Target, a YqcC-like domain-containing protein from Vibrio: MNTVQISTHIENLKRALQQQALWESTPPSSQALSSDQPFAYDTLEPHQWLQWVFIVRIEALILAGQPLPTGFELSPYFEEVWKDDESKAKVLAAVSAIDKAFSSC

Starting antibody Fv, numbered sequentially along each chain: VH: QVQLQQSGPRLVRPSQTLSLTCAISGDSVSSKFARWSWIRQSPSRGLEWLGRTYYRSSWQNDYAVSVKSRITVNPDTSRNQFTLQLNSVTPEDTALYYCARSDIGSLFDLLDYWGQGTLVTVSS VL: QSALTQPASVSGSPGQSITISCTGTSSDVEGYDYVSWYQQHPDKAPKVLLYDNSERASGVSSRFSGSKSGNTASLTISGLQAEDQADYHCSSLDSNGYFVFGGGTKLTVL

This is the structural model for those sequences.
């Protein structure tokens, strides 16, 4: 797993979220963050899950020098929930790049 | 709520094909968010993941190296089920067989729903 | 052959704490970094207790906790109760993203 390459893809995702005004300054409630549903689809908006669950977890692992997870896929969910929304195209491209980078490790 | 119901014969002769079915309720076998696995359990080997099927832009399969030459896992969308076929069985394939689901939203993948288990004996 | 090693059995008395270990091999491992735990009562399918080393599945008592240090994951059961008598399996993903299981641990409550 190339953590330098992964960090670059994470920064690109953060930038895409910021450029589309989807980067929040205040976290969701602890109750919303503790959903047991995939992608917390019952309590979080798709962009909130990316910022407050996915990015937080991956960056924490990178900072701690810990191994990265290998069992997830992002694109099937985000492509479905944003399928008719052209304003999400850059975010979807960043998500797709992340899936490809994790699959090549 | 997702439920997995297994069926299939409990006795298979050596050299024949073991065939089991897992019927799904509360989810779709073609769900883009799930993967559908077969696992077996024996006293000598414990739990052993055998393989899975899942749908993305096309049907995908992953098989454990130990059984890859003999295993096929197939979906059946019209009946909302998936099947295990294990060819050329020997008494070493005697085990309790389970089907199970996992989802792609878990960063570290886990088998969250399991079938009830089917004990298959391979004996002449 | 399991790449995750568990003790074959552990025992404890009601009210005590016990710990079950799950150790990955160090010689070839880029997988096995994150461990799930399954509880299996006799004649029942396994059910998930913990995932991501320490996260409890929905409805699982806080008496069950998990941790990982180096190549060894640990499941701790505090306040041991008779219904905790079961088999416990650790699981992880290998470098291909395929499930692997430990050999299982039989917990006896004395």
């Amino acid at each position: 797993m190339n953590t330098v390459q992964i960090s670059t893809h994470i920064e690109n995702l953060k930038r895409a979220l910021q450029q589309q005004a989807l980067w929040e300054s205040t976290p969701p409630s602890s109750q919303a963050l503790s959903s047991d549903q995939p992608f917390a689809y019952d309590t979080l908006e798709p962009h909130q899950w990316l910022q407050w669950v996915f990015i937080v977890r991956i960056e924490a692992l990178i900072l701690a020098g810990q191994p990265l997870p290998t069992g997830f896929e992002l694109s099937p969910y985000f492509e479905e929930v944003w399928k008719d929304d052209e304003s999400k195209a850059k975010v979807l491209a960043a998500v797709s790049a992340i899936d490809k980078a994790f699959s090549s490790c | 709520q997702v439920q997995l119901q297994q069926s299939g014969p409990r006795l298979v002769r050596p050299s024949q094909t073991l065939s089991l079915t897992c019927a799904i309720s509360g989810d779709s076998v073609s769900s883009k968010f799930a993967r559908w696995s077969w696992i077996r359990q024996s006293p000598s080997r414990g739990l052993e993941w055998l393989g899975r099927t899942y749908y993305r832009s096309s049907w995908q399969n992953d098989y454990a190296v130990s059984v890859k030459s003999r295993i096929t896992v197939n979906p059946d969308t019209s009946r909302n089920q998936f099947t295990l076929q294990l060819n050329s069985v020997t008494p070493e394939d005697t085990a309790l067989y389970y089907c199970a689901r996992s989802d792609i939203g878990s960063l570290f993948d886990l088998l969250d729903y399991w079938g009830q288990g089917t004990l298959v004996t391979v004996s002449s | 052959q399991s790449a995750l090693t568990q003790p074959a059995s552990v025992s404890g008395s009601p009210g005590q704490s016990i710990t079950i270990s799950c150790t990955g091999t160090s010689s070839d491992v880029e997988g096995y970094d994150y461990v799930s735990w399954y509880q299996q009562h006799p004649d029942k399918a396994p059910k998930v207790l913990l995932y991501d080393n320490s996260e409890r599945a929905s409805g699982v008592s806080s008496r069950f906790s998990g941790s990982k240090s180096g190549n060894t994951a640990s499941l701790t059961i505090s306040g041991l109760q008779a219904e905790d008598q079961a088999d416990y399996h650790c699981s992880s993903l290998d470098s291909n993203g395929y499930f692997v299981f430990g050999g299982g641990t039989k917990l006896t409550v004395l």

All structures and binding effects here are predictions drawn from computer-modelled interfaces, not measurements.

## Step 1: heavy D112→Q

Heavy D112 lies in CDR-H3, and its contacts are unknown because the starting design cannot be placed reliably on the target. The replacement comes out ahead in the prediction and becomes the current lead. Q112 makes no consistent target contact, so contacts do not explain why removing this charge helps.

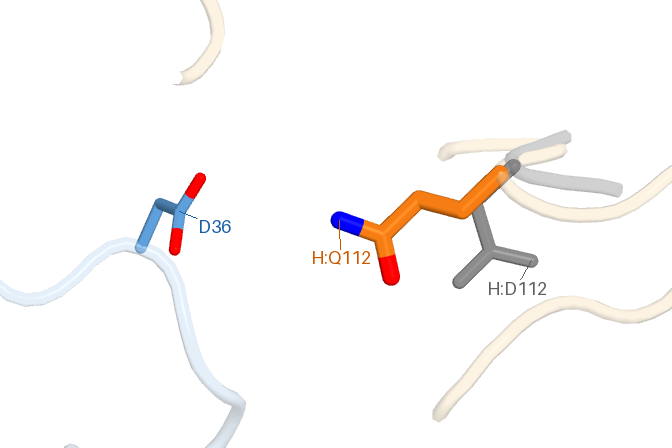
Heavy D112→Q near target D36, with the old side chain gray, the new one orange and the target blue. Only one of the repeated predictions is pictured each time, with dashes for its possible hydrogen bonds; the text follows the consensus of the predictions, so the two can differ.

## Step 2: light D33→K

Light D33, in CDR-L1, rests against target P67. Lysine comes out behind the current lead in the prediction. It still touches P67, but heavy L107 loses target P69. The reversed charge may be unwelcome on a target surface that includes R57.

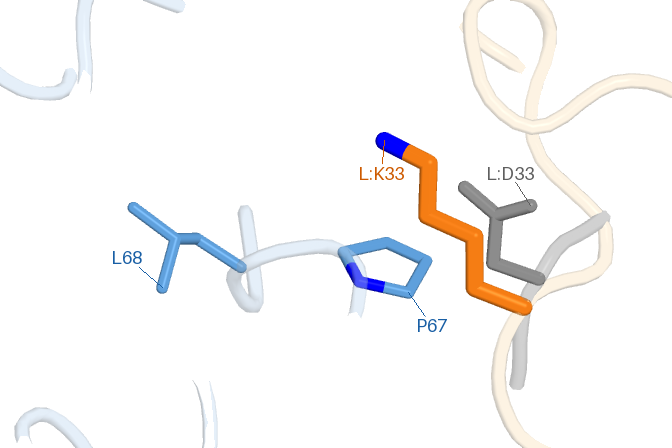
Light D33→K with target P67 and L68.

## Step 3: light L93→Y

In CDR-L3, light L93 only grazes target T70 and G71. The prediction puts tyrosine far behind, with no dependable binding pose. There may be too little room for an aromatic ring beside this target loop.

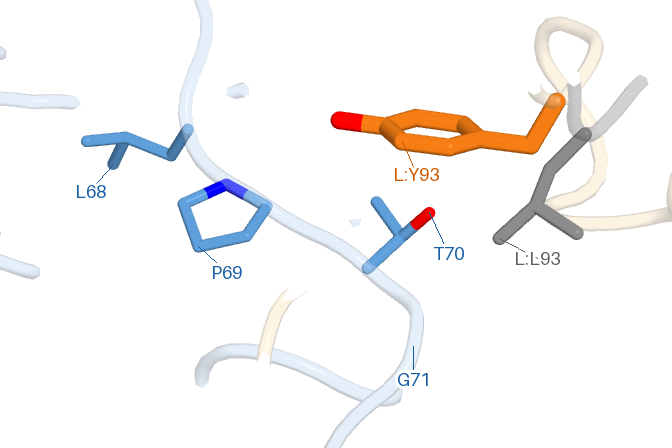
Light L93→Y beside target L68, P69, T70 and G71.

## Step 4: heavy D109→N

Heavy D109, in CDR-H3, sits against target G71. Asparagine, similar in shape but neutral, comes out behind. The variant's placement is uncertain, leaving no contacts to explain the loss.

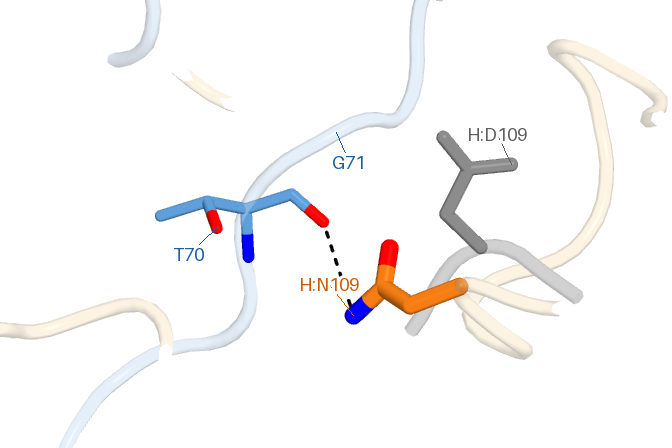
Heavy D109→N with target T70 and G71.

## Step 5: heavy I104→V + L107→D

Both positions are in CDR-H3. Heavy I104 touches target F39, E73 and P76 and shares a backbone hydrogen bond with E73, while heavy L107 nestles among target W49, F54, P69 and F72. The pair falls far behind in the prediction and has no reliable pose. A carboxylate in that hydrophobic patch is the likelier cause, though the shorter valine may contribute.

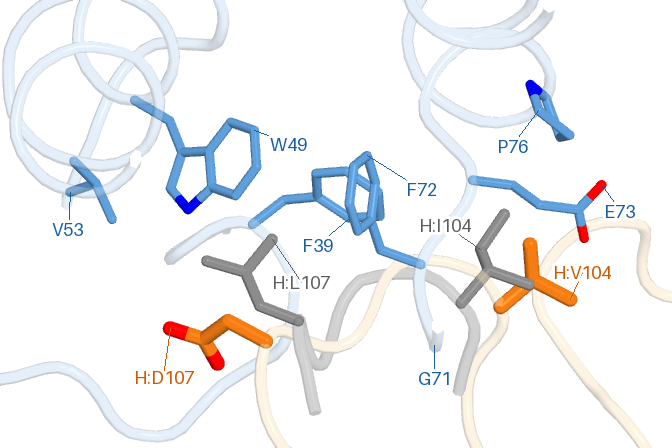
Heavy I104→V + L107→D overlaid on the lead's pose, with target F39, W49, F72, E73 and P76.

## Step 6: heavy L107→R

Here heavy L107 changes alone, at its site among target W49, F54, P69 and F72. Arginine comes out far behind, and the antibody finds no settled orientation. Burying a long, charged side chain among these nonpolar rings is probably costly.

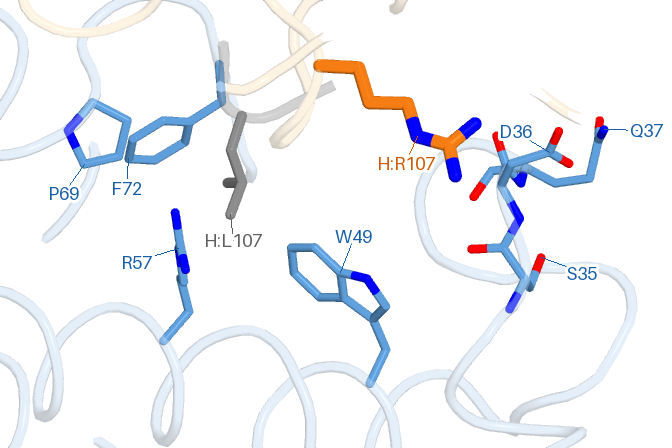
Heavy L107→R overlaid on the lead's pose, with target W49, R57, P69 and F72.

## Step 7: heavy L107→I + L110→Y

Heavy L107 occupies the aromatic patch, whereas heavy L110, also in CDR-H3, has no lasting target contact. Together the replacements land far behind, without a trustworthy pose. Isoleucine's branch near the backbone may fit poorly, or the tyrosine may disturb the loop.

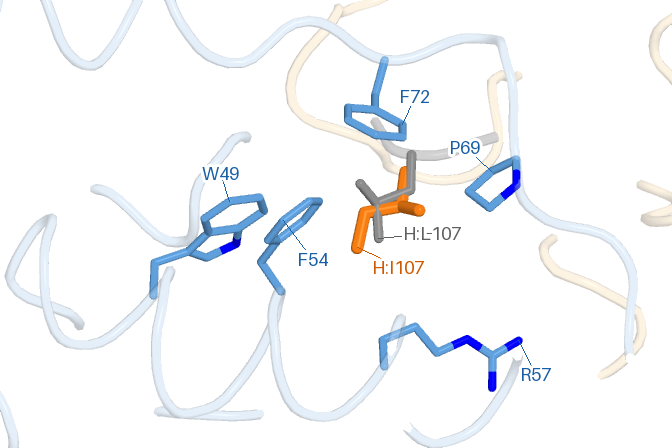
Heavy L107→I with target W49, F54, R57, P69 and F72.

## Step 8: heavy K32→Y + R56→T

Heavy K32, in CDR-H1, lies against target P76 and E80 and forms a salt bridge with E80. Heavy R56, in CDR-H2, forms another with target E73. This variant comes out far behind and cannot be placed with confidence. Removing two positive partners of the target's glutamates is a plausible reason.

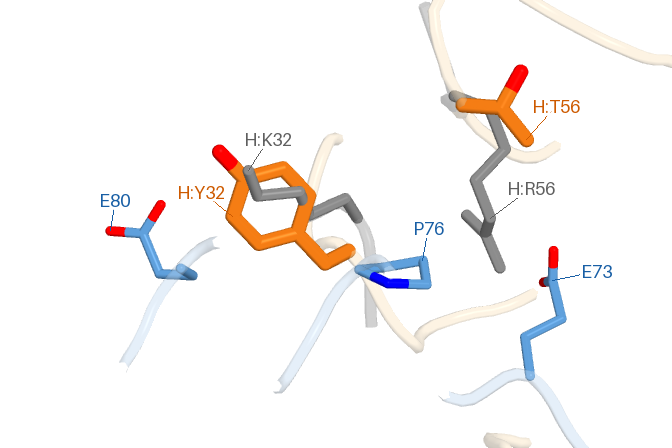
Heavy K32→Y + R56→T overlaid on the lead's pose, with target E73, P76 and E80.

## Step 9: heavy S106→N + D109→P

Within CDR-H3, heavy S106 brushes target G71 and F72, and heavy D109 rests on G71. The pair comes out far ahead in the prediction, and both replacements join the current lead.

N106 lightly touches target D36, Q37, P38 and F72, while P109 keeps the G71 contact. Heavy K32 stops packing against target P76 and E80, and heavy L107 leaves target P69. These contacts hardly explain so large a gain. Proline may stiffen the loop in a useful shape, but neither replacement can be credited alone.

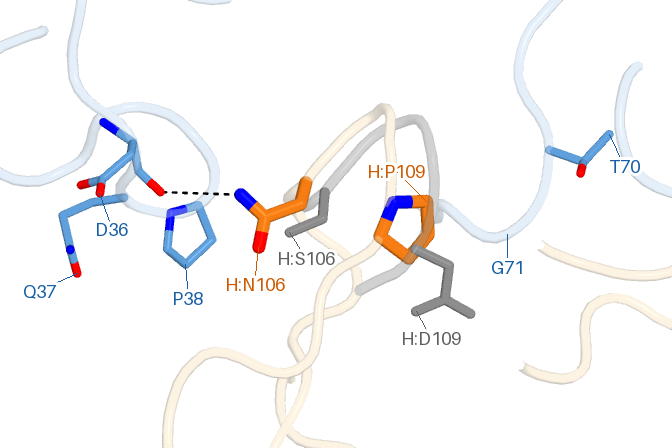
Heavy S106→N + D109→P with target D36, Q37, P38, T70 and G71.

## Step 10: heavy F33→I + I104→T

Heavy F33, in CDR-H1, contacts target P76, Y77 and E80. Heavy I104 meets target F39, E73 and P76. The prediction places the combination ahead, making it the current lead.

I33 packs against target P38, F39 and Y77. T104 retains the backbone pairing with target E73 and adds another hydrogen bond to that residue's backbone. Heavy K32 regains target P76 and heavy R56 gains a salt bridge to target E79, while light S58 loses a backbone hydrogen bond to target D36. The threonine hydroxyl and the repacking around I33 could each help.

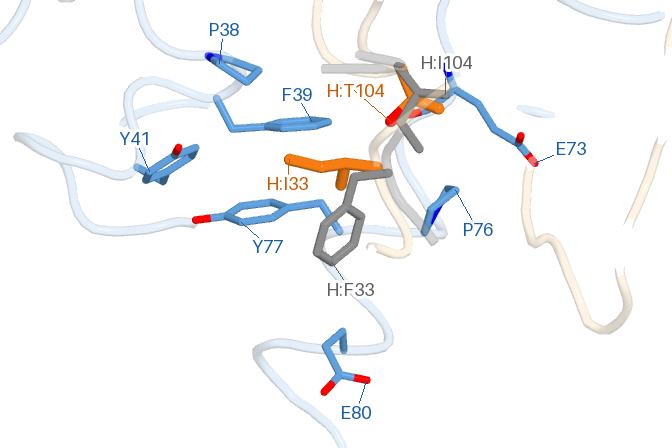
Heavy F33→I + I104→T with target P38, F39, E73, P76, Y77 and E80.

## Step 11: light Y34→L

Light Y34, in CDR-L1, leans on target P67 and hydrogen-bonds to its backbone. Leucine comes out far behind the current lead. It touches target P69 instead, which heavy F108 loses. Heavy L107 picks up target R57 and P69, and the bridge from heavy R56 to target E79 disappears. The tyrosine's ring and hydroxyl probably anchor this edge of the interface.

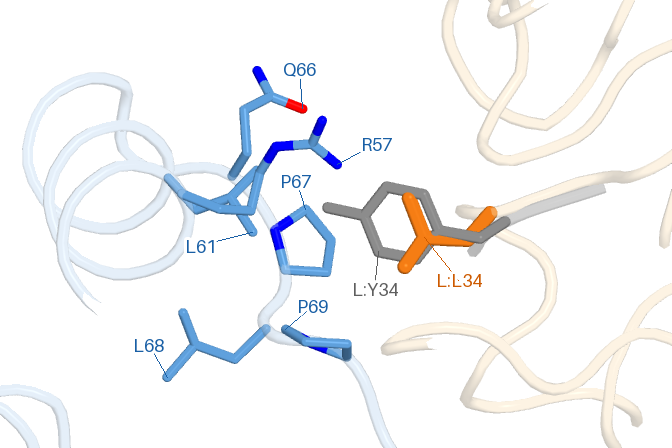
Light Y34→L with target R57, P67, L68 and P69.

## Step 12: heavy T104→L + light L93→Q

Heavy T104 hydrogen-bonds to the backbone of target E73, and light L93 skims target T70 and G71. In the prediction, this variant comes out behind. L104 contacts target F39, E73 and P76 without those bonds, while Q93 stays as peripheral as before. Heavy R35 loses its hydrogen bond to target G71, and heavy F108 leaves target R57 as heavy L107 gains R57 and P69. Extra nonpolar packing seems a poor trade for backbone hydrogen bonds.

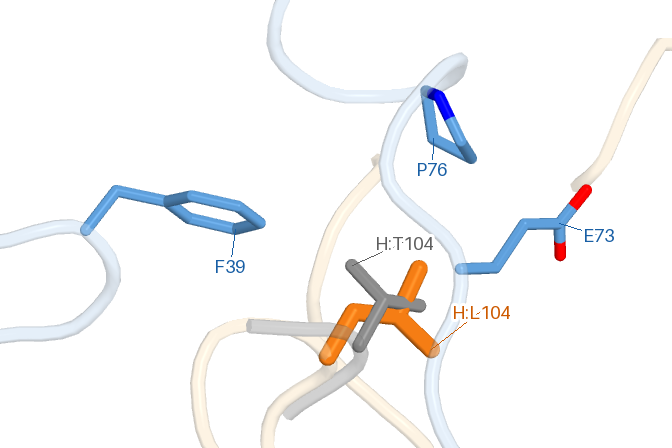
Heavy T104→L with target F39, E73 and P76.

## Step 13: heavy G105→S + F108→Y

In CDR-H3, heavy G105 just reaches target P38, F39 and W49, and heavy F108 lies against target R57 and P69. The two replacements finish far behind. S105 presses on P38 and F39. Y108 leaves R57, touches target L68 and P69, and hydrogen-bonds to the backbone of target P67. Heavy L107 and P109 gain contacts, but heavy R56 loses target E79. The added hydroxyls may push a closely fitted loop out of position.

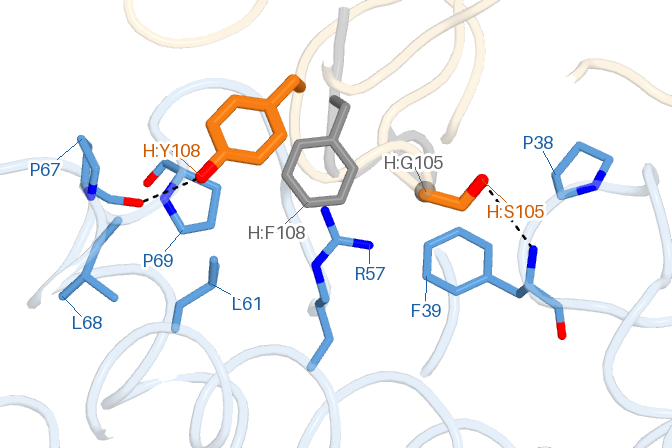
Heavy G105→S + F108→Y with target P38, F39, R57, P67, L68 and P69.

## Step 14: heavy D103→I + L107→I

Heavy D103, in CDR-H3, touches target P38, and heavy L107 sits on target W49, F54 and F72. The prediction leaves this pair far behind. I103 keeps P38, I107 trades W49 for target R57 and P69, and heavy R35 loses its bond to target G71. The move away from W49 suggests that leucine's shape matters, although losing the aspartate may also hurt.

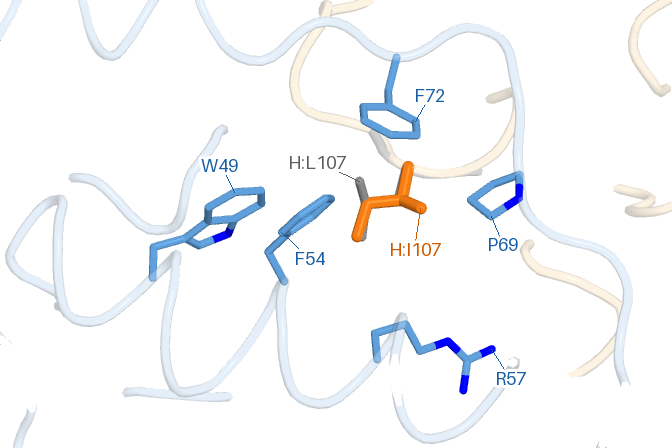
Heavy L107→I with target W49, F54, R57, P69 and F72.

## Step 15: heavy T104→Y + L107→Y

Heavy T104 holds the backbone of target E73, while heavy L107 fills the aromatic patch. With tyrosine at both positions, the design comes out far behind and lacks a credible pose. One or both rings may be too bulky.

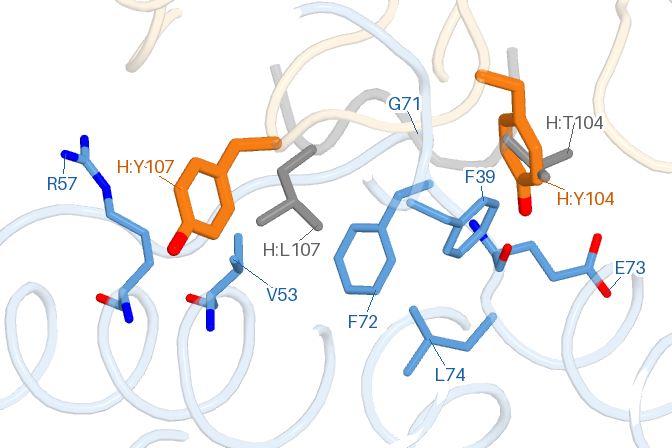
Heavy T104→Y + L107→Y overlaid on the lead's pose, with target F39, R57, F72 and E73.

## Step 16: heavy T104→K + L107→F

The same heavy residues change, T104 beside target E73 and L107 among target W49, F54 and F72. This pairing also falls far behind, with no clear placement. Lysine might seem suited to a glutamate and phenylalanine to aromatics, but fit probably matters more here than chemical class.

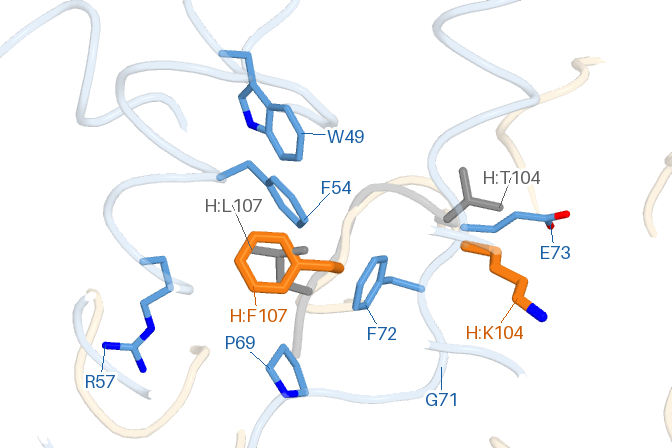
Heavy T104→K + L107→F with target W49, F54, F72 and E73.

## Step 17: heavy I33→F + light L93→A

Heavy I33 contacts target P38, F39 and Y77, and light L93 grazes target T70 and G71. The variant comes out far behind in the prediction. F33 returns to target P76, Y77 and E80, and A93 makes no stable contact. Heavy R56 loses target P76 and E79, though light Y51 and S58 gain contacts with target D36. The phenyl ring may displace R56, or alanine may leave a gap beneath the loops.

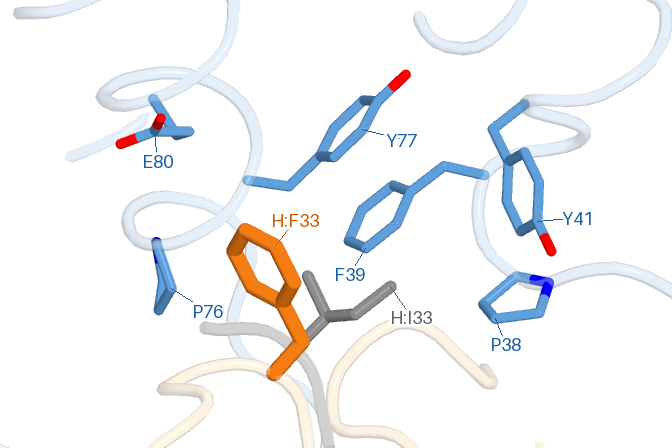
Heavy I33→F with target P38, F39, P76, Y77 and E80.

## Step 18: heavy R56→S + F108→P

Heavy R56 lies against target E73 and P76 and forms salt bridges with E73 and E79. Heavy F108 covers target R57 and P69. Replacing both puts the design far behind. S56 offers only a hydrogen bond to E73, and P108 scarcely reaches target R57, P69 and T70. New contacts from heavy L107 and P109 apparently cannot make up for the lost charge pairing and aromatic surface.

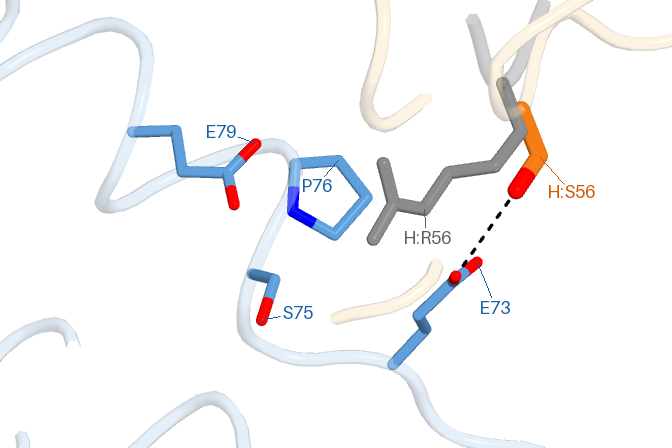
Heavy R56→S with target E73, S75, P76 and E79.

## The resulting design

The best design overall comes from step 10. It carries heavy F33→I + I104→T + S106→N + D109→P + D112→Q and comes out far ahead of the start in the prediction, with a confidently modelled interface.

Final sequence: VH: QVQLQQSGPRLVRPSQTLSLTCAISGDSVSSKIARWSWIRQSPSRGLEWLGRTYYRSSWQNDYAVSVKSRITVNPDTSRNQFTLQLNSVTPEDTALYYCARSDTGNLFPLLQYWGQGTLVTVSS VL: QSALTQPASVSGSPGQSITISCTGTSSDVEGYDYVSWYQQHPDKAPKVLLYDNSERASGVSSRFSGSKSGNTASLTISGLQAEDQADYHCSSLDSNGYFVFGGGTKLTVL

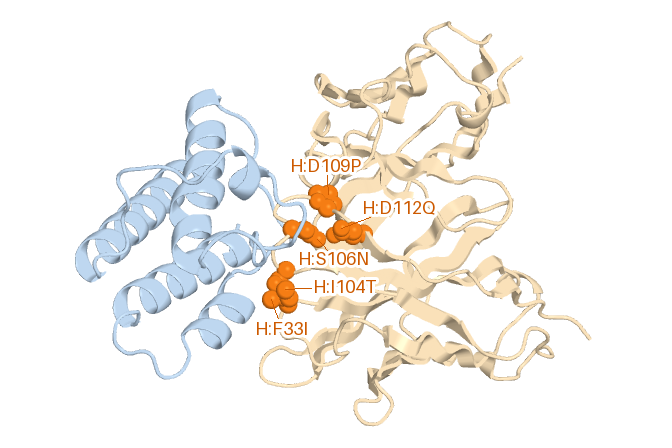
The final complex, with the target pale blue, the antibody pale orange and side chains that differ from the start as orange spheres.

## What this target wants

The predictions favor a closely fitted CDR-H3, with heavy L107 on target W49, F54 and F72, and heavy F108 against target R57 and P69. At heavy 104, they favor a compact residue such as threonine that hydrogen-bonds to the backbone of target E73. Heavy T104 with I33, and heavy N106 with P109, are supported only as pairs.

Around this core, they favor complementary charges: heavy K32, R35 and R56 facing target E80, E73 and E79, and light D52 facing target R57. Heavy I33 covers target P38, F39 and Y77, while light Y34 supplies a ring and hydrogen bond at target P67.

The predictions argue against charge at heavy 107, lysine at light 33, tyrosine at light 93 and leucine at light 34. Combined replacements also suggest avoiding larger side chains at heavy 104, any reshaping of heavy L107, and removal of the positive residues that face the target's glutamates.